Tuning a nanobody against an IS200-like transposase protein

The nanobody covers a largely helical surface on a transposase IS200-like domain-containing protein from Cytophagaceae. Leucines and aromatic rings form a hydrophobic patch there, with a glutamine alongside and charged residues around the rim. All structures and binding outcomes here are computational estimates, and none has been measured.

Target: MKKYTFQPQAYYHISRRVAENAVLFREHDDYIHFLFLYCRQVQPIARTFAYCLLPDSFHLLIQFRDIAALNRHLEKTGEAPDLLEESCCNYLENQLDAFVENYEKSIPAHEYVSAAERLTAEWRCEEIADAVLAAQFVHLLHLFPAYHLQIQPDTFWPYSSLHSLKSDRHTFVERDIVHRWFGGREAFIRDASQVQVEIS

Starting nanobody: EVQLVESGGGLVQAGGSLRLSCAASGSIFGLFIMGWYRQAPGKQRVVVASINFRGIAKYSNSVKGRFTISRDNAKNTVYLQMNSLKPEDTAVYYCWLYLIFKGFYWGQGTQVTVSS

Predicted structure:
């Protein structure tokens, strides 16, 4: 596993893929359980702007919270709130690893990624310079089902943040911030519709 | 291997215009974003503008309304039309390309100098 240099407040496109012969999600309930654990374990350490869950992988567009917020979270959980800038990279990496481990432990053994294949899987991380570029990644993540699964662009994929960003329902995604990146809700919806146009 | 070649920089008086070009050589397939960063002396790089494969453009607030990014689909070339230039626009401008699953590629940069 490579050590990643995660920084508070920085934006990242983060993904993880399991081995070719394994799946991360087999059925609807797996995706829902993953998102439930995500809200409990990752949301406290990062803002989420977009996500896409695929059968063998997931992709996140996030911004890690600042050190003060991370230390407040540690205090709420009864842990020592003493993170410093140079120590938080390991903390953030360990929290993401623990989240994935907790999800995988919750899957029945006959439907799982093998422990050996899981141990060799690594995070892929790309730092995103600012919100102007992050807005473009929102669009990219929502197109991954069409390109990764080789399905028609107009096929509905329920396990991405696209629907959360287009609706008024409660969501853990930072919808208001994302809409502001695009110039408002209507502008976001217009851009999303243009990106999702099928190539004839 | 993708290579990016920028052109169009130079010296211009405040209020003037320049057009930057960035041609991508090599194969570009699938989902991509192209755009421009700039870096002024002693400052960090900042994103100026980006355009995705569908032609949707995004701009930093400092250039919105003055700069226009565009793409020639047939030539794999992006342009940055810079109007109403100000001395604070003086920087090295870098073209960049993001390819899905491959990451970022960077140009060598072109100097833009705006005199008072």
């Amino acid at each position: 596993m490579k050590k990643y240099t995660f920084q508070p407040q920085a934006y990242y496109h983060i993904s993880r893929r399991v081995a070719e012969n394994a799946v991360l999600f087999r059925e609807h309930d797996d995706y829902i359980h993953f998102l439930f654990l995500y809200c409990r374990q990752v949301q406290p350490i990062a803002r989420t702007f977009a996500y896409c869950l695929l059968p063998d992988s997931f992709h996140l567009l996030i911004q890690f919270r600042d050190i003060a917020a991370l230390n407040r979270h540690l205090e709420k959980t009864g842990e020592a709130p003493d993170l410093l800038e140079e120590s938080c990279c390991n903390y953030l990496e360990n929290q993401l690893d623990a989240f994935v481990e907790n999800y995988e432990k919750s899957i029945p053994a006959h439907e799982y990624v093998s422990a050996a294949e899981r141990l060799t899987a690594e995070w892929r991380c790309e730092e995103i310079a600012d919100a102007v570029l992050a807005a473009q990644f929102v669009h990219l993540l929502h197109l991954f089902p069409a390109y990764h699964l080789q399905i028609q662009p107009d096929t509905f994929w329920p396990y991405s943040s696209l629907h959360s960003l287009k609706s008024d329902r409660h969501t853990f995604v930072e919808r208001d911030i994302v809409h502001r990146w695009f110039g408002g809700r209507e502008a976001f919806i217009r851009d999303a519709s243009q990106v999702q146009v099928e190539i004839s | 291997e993708v290579q990016l070649v920028e052109s169009g920089g130079g010296l211009v008086q405040a209020g003037g215009s320049l057009r930057l070009s960035c041609a991508a050589s090599g194969s570009i397939f699938g989902l991509f974003i192209m755009g421009w960063y700039r870096q002024a002396p002693g400052k960090q790089r900042v994103v100026v503008a980006s355009i995705n494969f569908r032609g949707i453009a995004k701009y930093s607030n400092s250039v919105k309304g003055r700069f226009t990014i565009s793409r020639d689909n047939a030539k794999n070339t992006v342009y940055l039309q810079m109007n109403s230039l100000k001395p604070e626009d003086t920087a090295v401008y870098y073209c960049w390309l993001y390819l899905i699953f491959k990451g970022f590629y960077w140009g060598q940069g072109t100097q833009v100098t705006v005199s008072s």

Numbering runs sequentially along each chain and follows no antibody scheme. At the start, the binder's CDR1 and CDR3 loops cover target Leu133, Phe137, Leu140 and Phe144, while CDR2 hydrogen-bonds to target Gln136. Each step makes one edit to the best design so far.

Changing CDR2 isoleucine 56 to arginine is predicted to leave a much weaker binder. The isoleucine rests against target Asp191, Gln194 and Val195, and its backbone hydrogen-bonds to Gln136. With arginine, the complex cannot be modelled reliably. A long, charged side chain may simply not fit, despite the nearby aspartate.

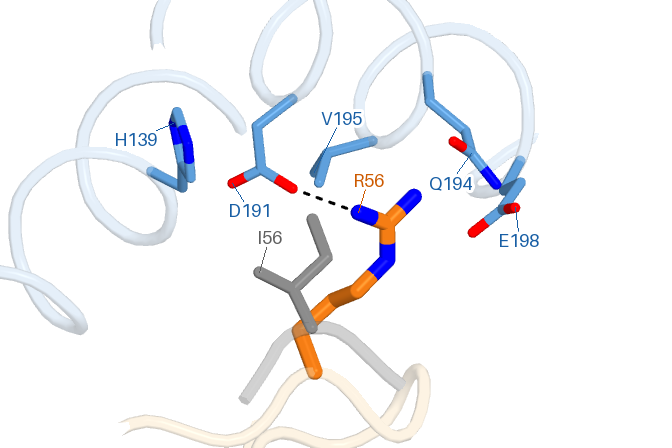
Isoleucine 56 (gray) to arginine (orange), with target His139, Asp191, Gln194, Val195 and Glu198 in blue. The close-ups each come from a single predicted structure, whose polar contacts are dashed; a bond that most other predictions lack is treated as absent in the text.

The computed verdict on glycine 103 to glutamine, in CDR3, is sharply reduced binding. Glycine only grazes target Arg124 and Glu126, and the variant has no dependable placement. Such light contacts explain little, but the loop may need glycine's small size or backbone freedom.

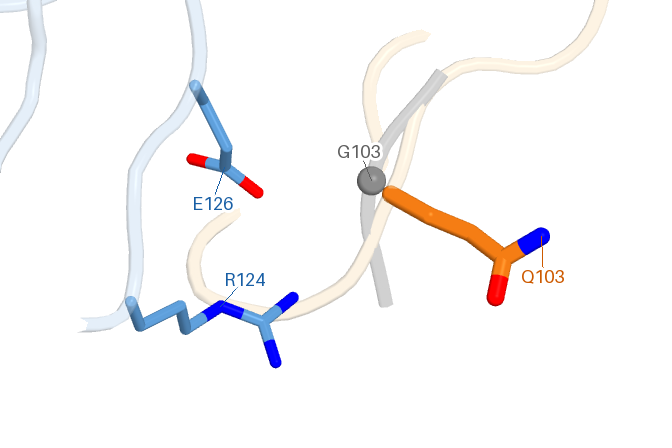
Glycine 103 to glutamine, overlaid on the earlier pose beside target Arg124 and Glu126.

Editing CDR2 lysine 58 to arginine helps predicted binding, and the edit is carried forward. Lysine lies against target Gln136 and Phe182 and forms a salt bridge with Asp191. Arginine here meets Ala135 and Gln136 and hydrogen-bonds to the Trp181 backbone. Its broader hydrogen-bonding head may outweigh the packing lost at binder Val47 and Ile56.

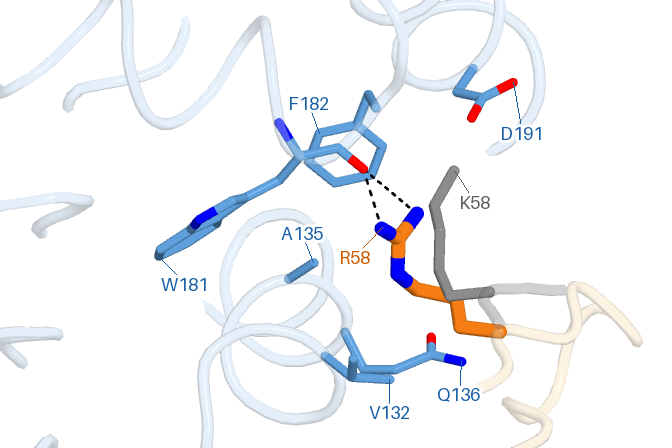
Lysine 58 to arginine, with target Ala135, Gln136, Trp181, Phe182 and Asp191.

With CDR2 arginine 54 changed to phenylalanine, the sequence is expected to bind far more loosely. Arginine hydrogen-bonds to the backbone of target Val195 and Glu198 and leans on Ile199. A phenyl ring cannot donate those bonds, which may be why no convincing complex emerges.

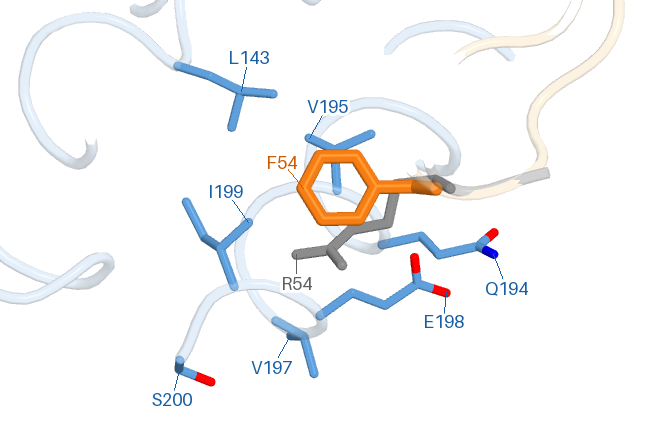
Arginine 54 to phenylalanine, near target Val195, Val197, Glu198 and Ile199.

Once CDR1 glycine 30 goes to asparagine, the nanobody becomes a weaker binder in the model. Glycine brushes target Tyr147, whereas asparagine finds no stable partner. Neighbouring binder Leu31 loses target Phe144, suggesting that the loop shifts.

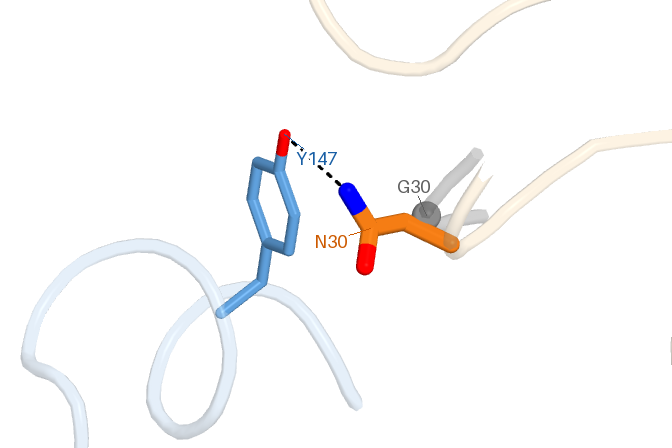
Glycine 30 to asparagine, beside target Tyr147.

If CDR2 tyrosine 59 changes to valine, the complex is predicted to form less readily. Both residues only skim target Val132, so the effect is probably indirect. Binder Tyr98 loses a hydrogen bond to target His13, although binder Val47 and Arg54 gain some packing.

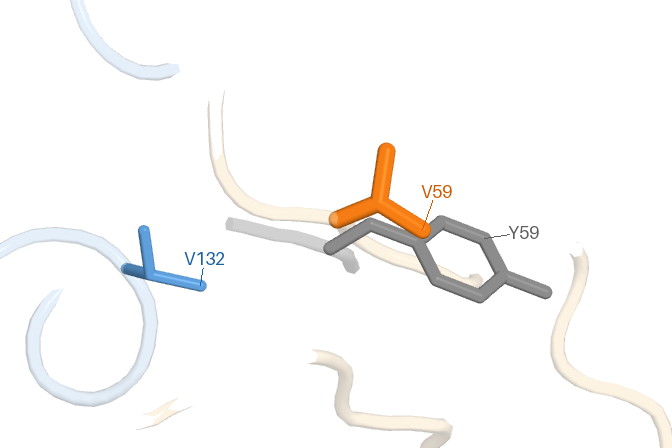
Tyrosine 59 to valine, near target Val132.

Switching CDR1 leucine 31 to glycine is expected to leave a far weaker binder. Leucine nestles among target Leu140, Leu143, Phe144 and Tyr147. Glycine offers nothing to cover this nonpolar surface, a likely reason the variant cannot be placed with confidence.

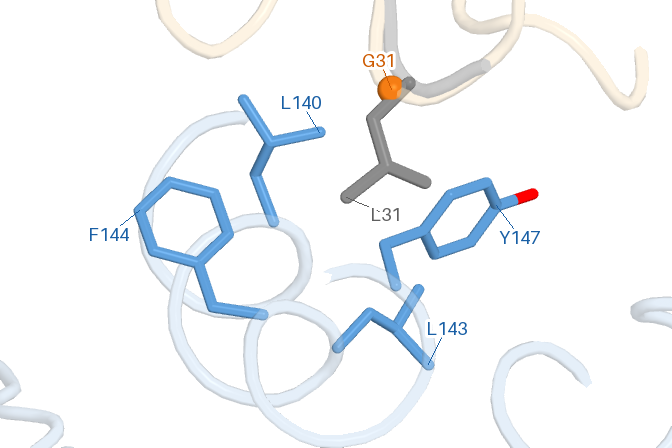
Leucine 31 to glycine, overlaid on the earlier pose with target Leu140, Leu143, Phe144 and Tyr147.

For phenylalanine 53 to tyrosine, in CDR2, the predicted verdict is reduced binding. The ring keeps target Leu140 and Leu143 but loses Ile199. Binder Arg54 also loses Ile199 and its bond to the Val195 backbone, and binder Leu31 loses Phe144. The added hydroxyl may sit poorly in these hydrophobic surroundings.

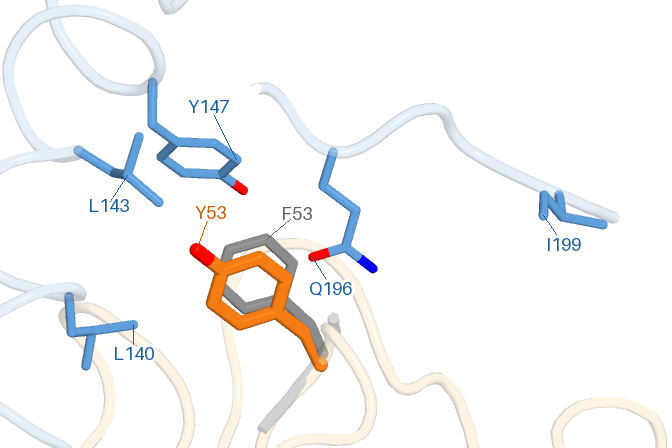
Phenylalanine 53 to tyrosine, with target Leu140, Leu143 and Ile199.

The CDR3 edit of phenylalanine 101 to aspartate helps computed binding and joins Arg58 in the best design so far. Phenylalanine touches target His59, while aspartate instead hydrogen-bonds through its backbone to Arg124. Binder Arg58 gains target Phe182, and binder Phe53 loses Leu140. A small acid may suit the nearby target arginines, though no salt bridge appears at this step.

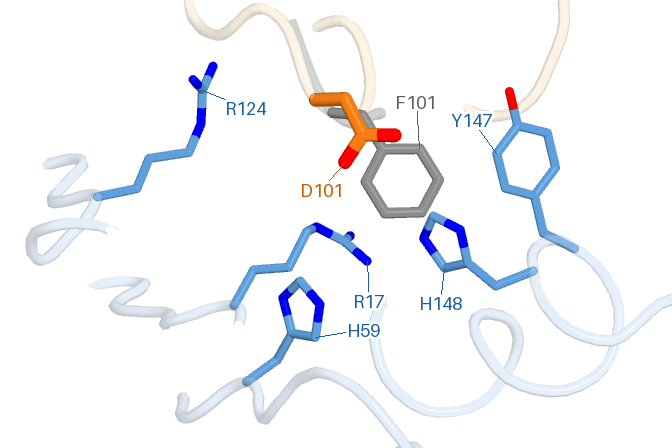
Phenylalanine 101 to aspartate, with target Arg17, His59 and Arg124.

The sequence carrying tyrosine 98 to methionine, in CDR3, is predicted to bind much more loosely. Tyrosine hydrogen-bonds to target His13 and Glu126 while its ring lies against Phe137 and Leu140. Methionine has neither ring nor hydroxyl, which probably explains the lack of a trustworthy bound structure.

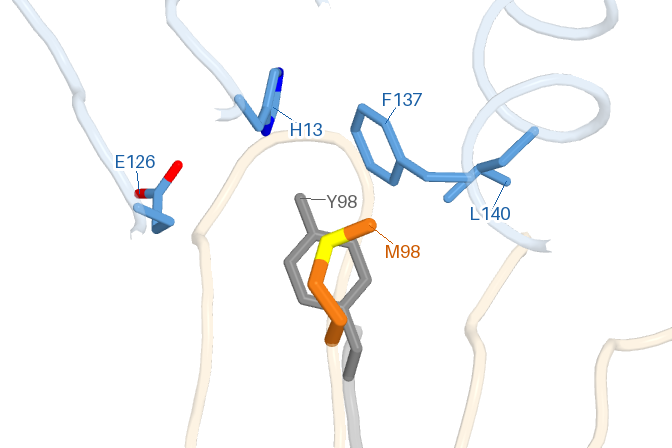
Tyrosine 98 to methionine, with target His13, Glu126, Phe137 and Leu140.

Once CDR3 phenylalanine 104 is changed to leucine, the modelled binder becomes much weaker. The ring spans target Glu126, Leu133 and Phe137, but leucine reaches only Glu126, and binder Tyr98 loses its hydrogen bond to that glutamate. Gains elsewhere, including a salt bridge from binder Asp101 to target Arg17, apparently cannot replace the hydrophobic coverage.

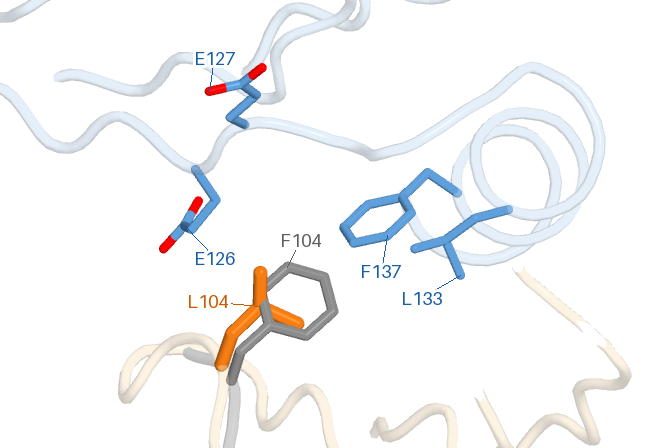
Phenylalanine 104 to leucine, with target Glu126, Leu133 and Phe137.

If phenylalanine 53 to tyrosine is repeated with Asp101 in place, the complex is again expected to form less readily. Either ring contacts target Leu143, so the local contacts do not explain it. Elsewhere, binder Arg58 loses target Phe182 while binder Asp101 pairs with target Arg17.

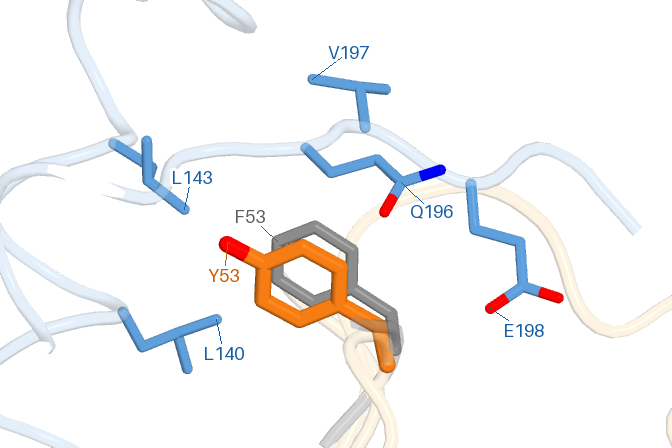
Phenylalanine 53 to tyrosine, with target Leu140, Leu143 and Gln196 through Glu198.

Trimming CDR1 isoleucine 33 to glycine leaves a much weaker binder by prediction. Isoleucine sits against target Gln136 and Phe137, and glycine holds neither. Binder Leu31 also loses target Phe144 and Tyr147, so the side chain may help position the loop. New packing by binder Val47 and Ile100 does not compensate.

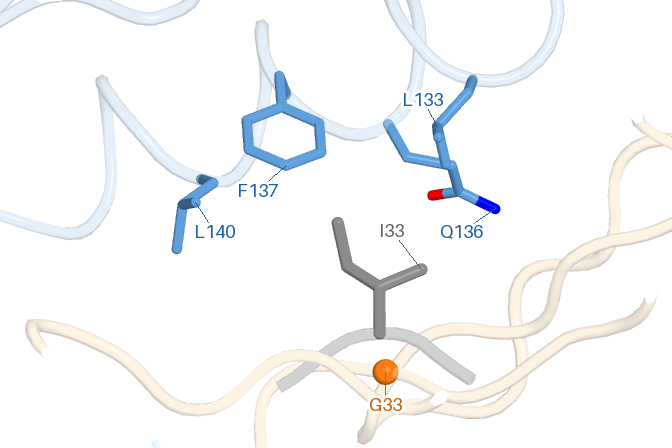
Isoleucine 33 to glycine, with target Leu133, Gln136, Phe137 and Leu140.

The modelled verdict on CDR3 tyrosine 98 to isoleucine is greatly reduced binding. As with methionine, no reliable complex appears. Hydrophobicity alone seems insufficient where tyrosine serves both the target's polar His13 and Glu126 and its nonpolar Phe137 and Leu140.

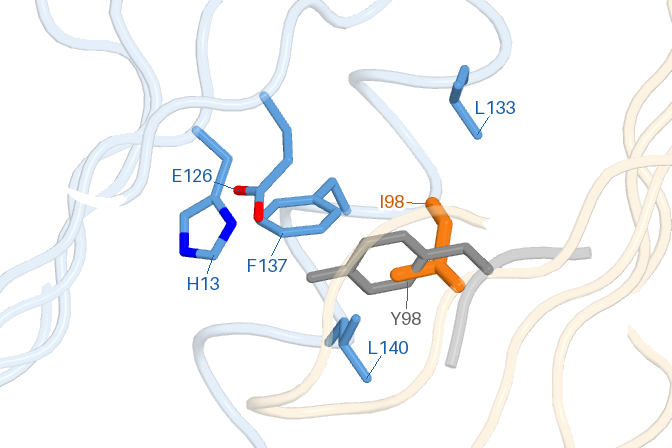
Tyrosine 98 to isoleucine, with target His13, Glu126, Phe137 and Leu140.

Changing CDR3 phenylalanine 104 to tyrosine hurts predicted binding. Tyrosine gains a hydrogen bond to the backbone of target Glu127 but gives up the packing against Glu126, Leu133 and Phe137. Together with the leucine step, this suggests that covering Leu133 and Phe137 is what matters here.

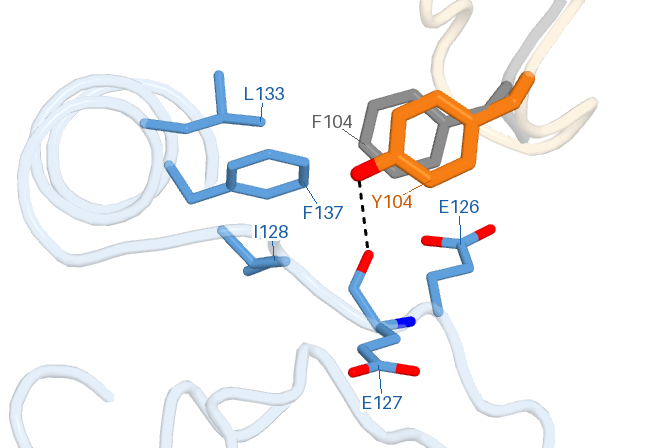
Phenylalanine 104 to tyrosine, with target Glu126, Glu127, Leu133 and Phe137.

With CDR3 tryptophan 96 changed to methionine, the sequence is computed to bind more tightly and becomes the best design so far. Both residues contact target Leu133. The slimmer side chain may let its neighbours settle closer: binder Ile33 now reaches Leu133, and framework Tyr37 and Val47 gain a hydrogen bond to target Asp130 and packing against Val132, respectively. Binder Tyr98 loses its bond to target His13.

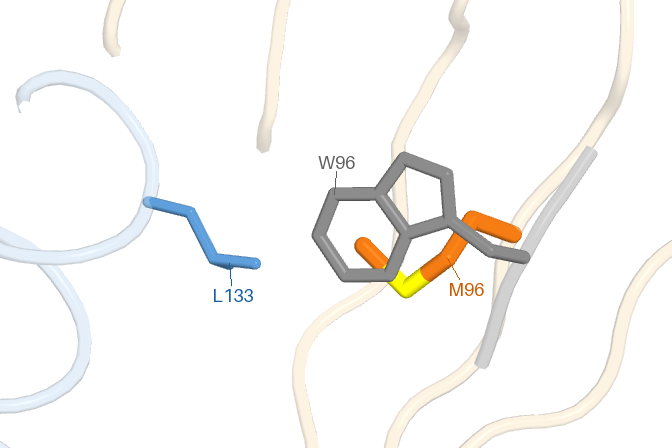
Tryptophan 96 to methionine, beside target Leu133.

Once CDR1 glycine 30 goes to tryptophan, predicted binding is about the same, and the edit is not kept. A glancing contact with target Tyr147 gives way to packing against Ile199. Binder Arg54 and Asp101 add hydrogen bonds to the target's Val197 backbone and Tyr147, respectively. The contacts do not explain why this brings no net benefit.

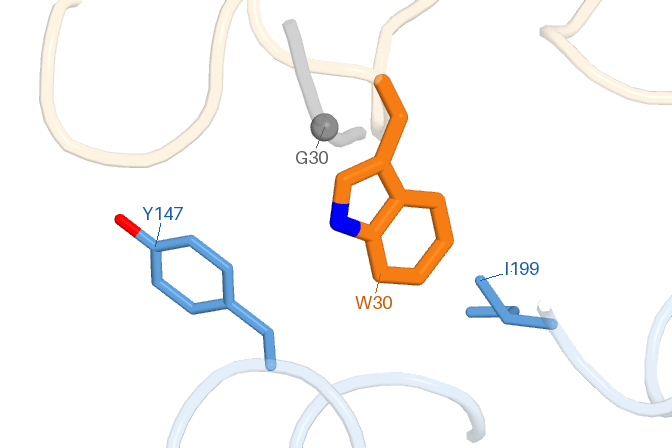
Glycine 30 to tryptophan, with target Tyr147 and Ile199.

If CDR2 tyrosine 59 changes to arginine, the complex is expected to form less readily. Either residue scarcely reaches target Val132, and binder Arg54 and Arg58 even gain packing. Since valine also does worse, the tyrosine may support the nanobody's own structure.

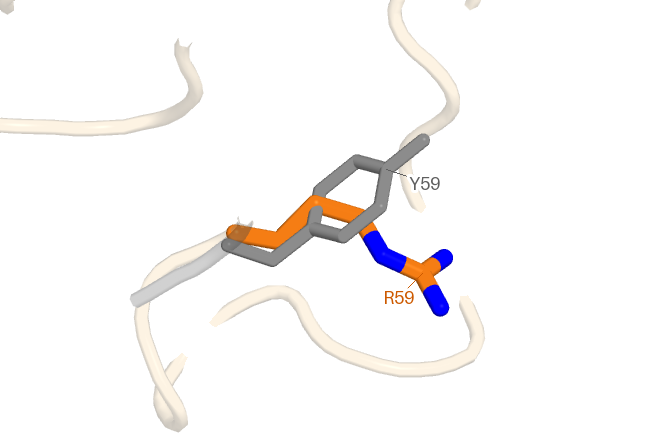
Tyrosine 59 to arginine, with no target residue close enough to draw.

The best design overall combines lysine 58 to arginine, phenylalanine 101 to aspartate and tryptophan 96 to methionine. It is predicted to bind far better than the start, and its interface is modelled confidently. In that model, binder Arg58 lies against target Gln136 and Phe182 and forms a salt bridge with Asp191, while binder Asp101 has no steady target contact.

Final nanobody: EVQLVESGGGLVQAGGSLRLSCAASGSIFGLFIMGWYRQAPGKQRVVVASINFRGIARYSNSVKGRFTISRDNAKNTVYLQMNSLKPEDTAVYYCMLYLIDKGFYWGQGTQVTVSS

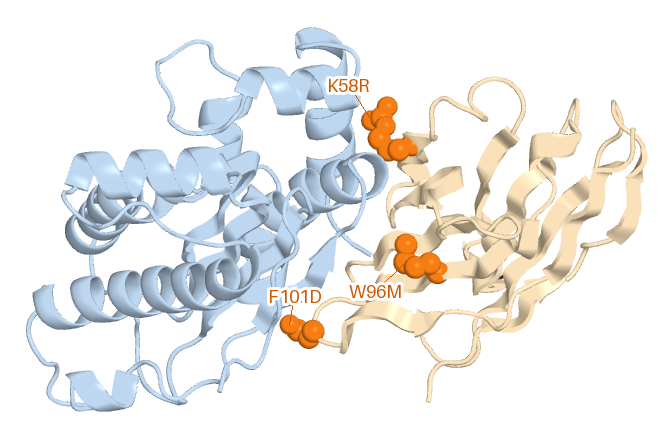
The whole final complex, with the target pale blue, the binder pale orange and the side chains that differ from the start as orange spheres.

For this target, the predictions favor hydrophobic cover from Leu133 to Tyr147, supplied by aliphatic side chains at binder positions 31 and 33 and phenylalanines at 53 and 104. Binder position 98 appears to need tyrosine's ring and hydroxyl, and 96 does better with flexible methionine than bulky tryptophan. Binder Ser50, Asn52 and the Ile56 backbone hydrogen-bond to target Gln136 in both the first and final models. Around that core, the predictions prefer arginines at binder positions 54 and 58 and aspartate over phenylalanine at 101.

They disfavor stripping the side chains from binder positions 31 or 33, adding hydroxyls at 53 or 104, and placing arginine at 56 or asparagine at 30. They also favor keeping binder Gly103 and Tyr59, because a residue that hardly meets the target can still be costly to change.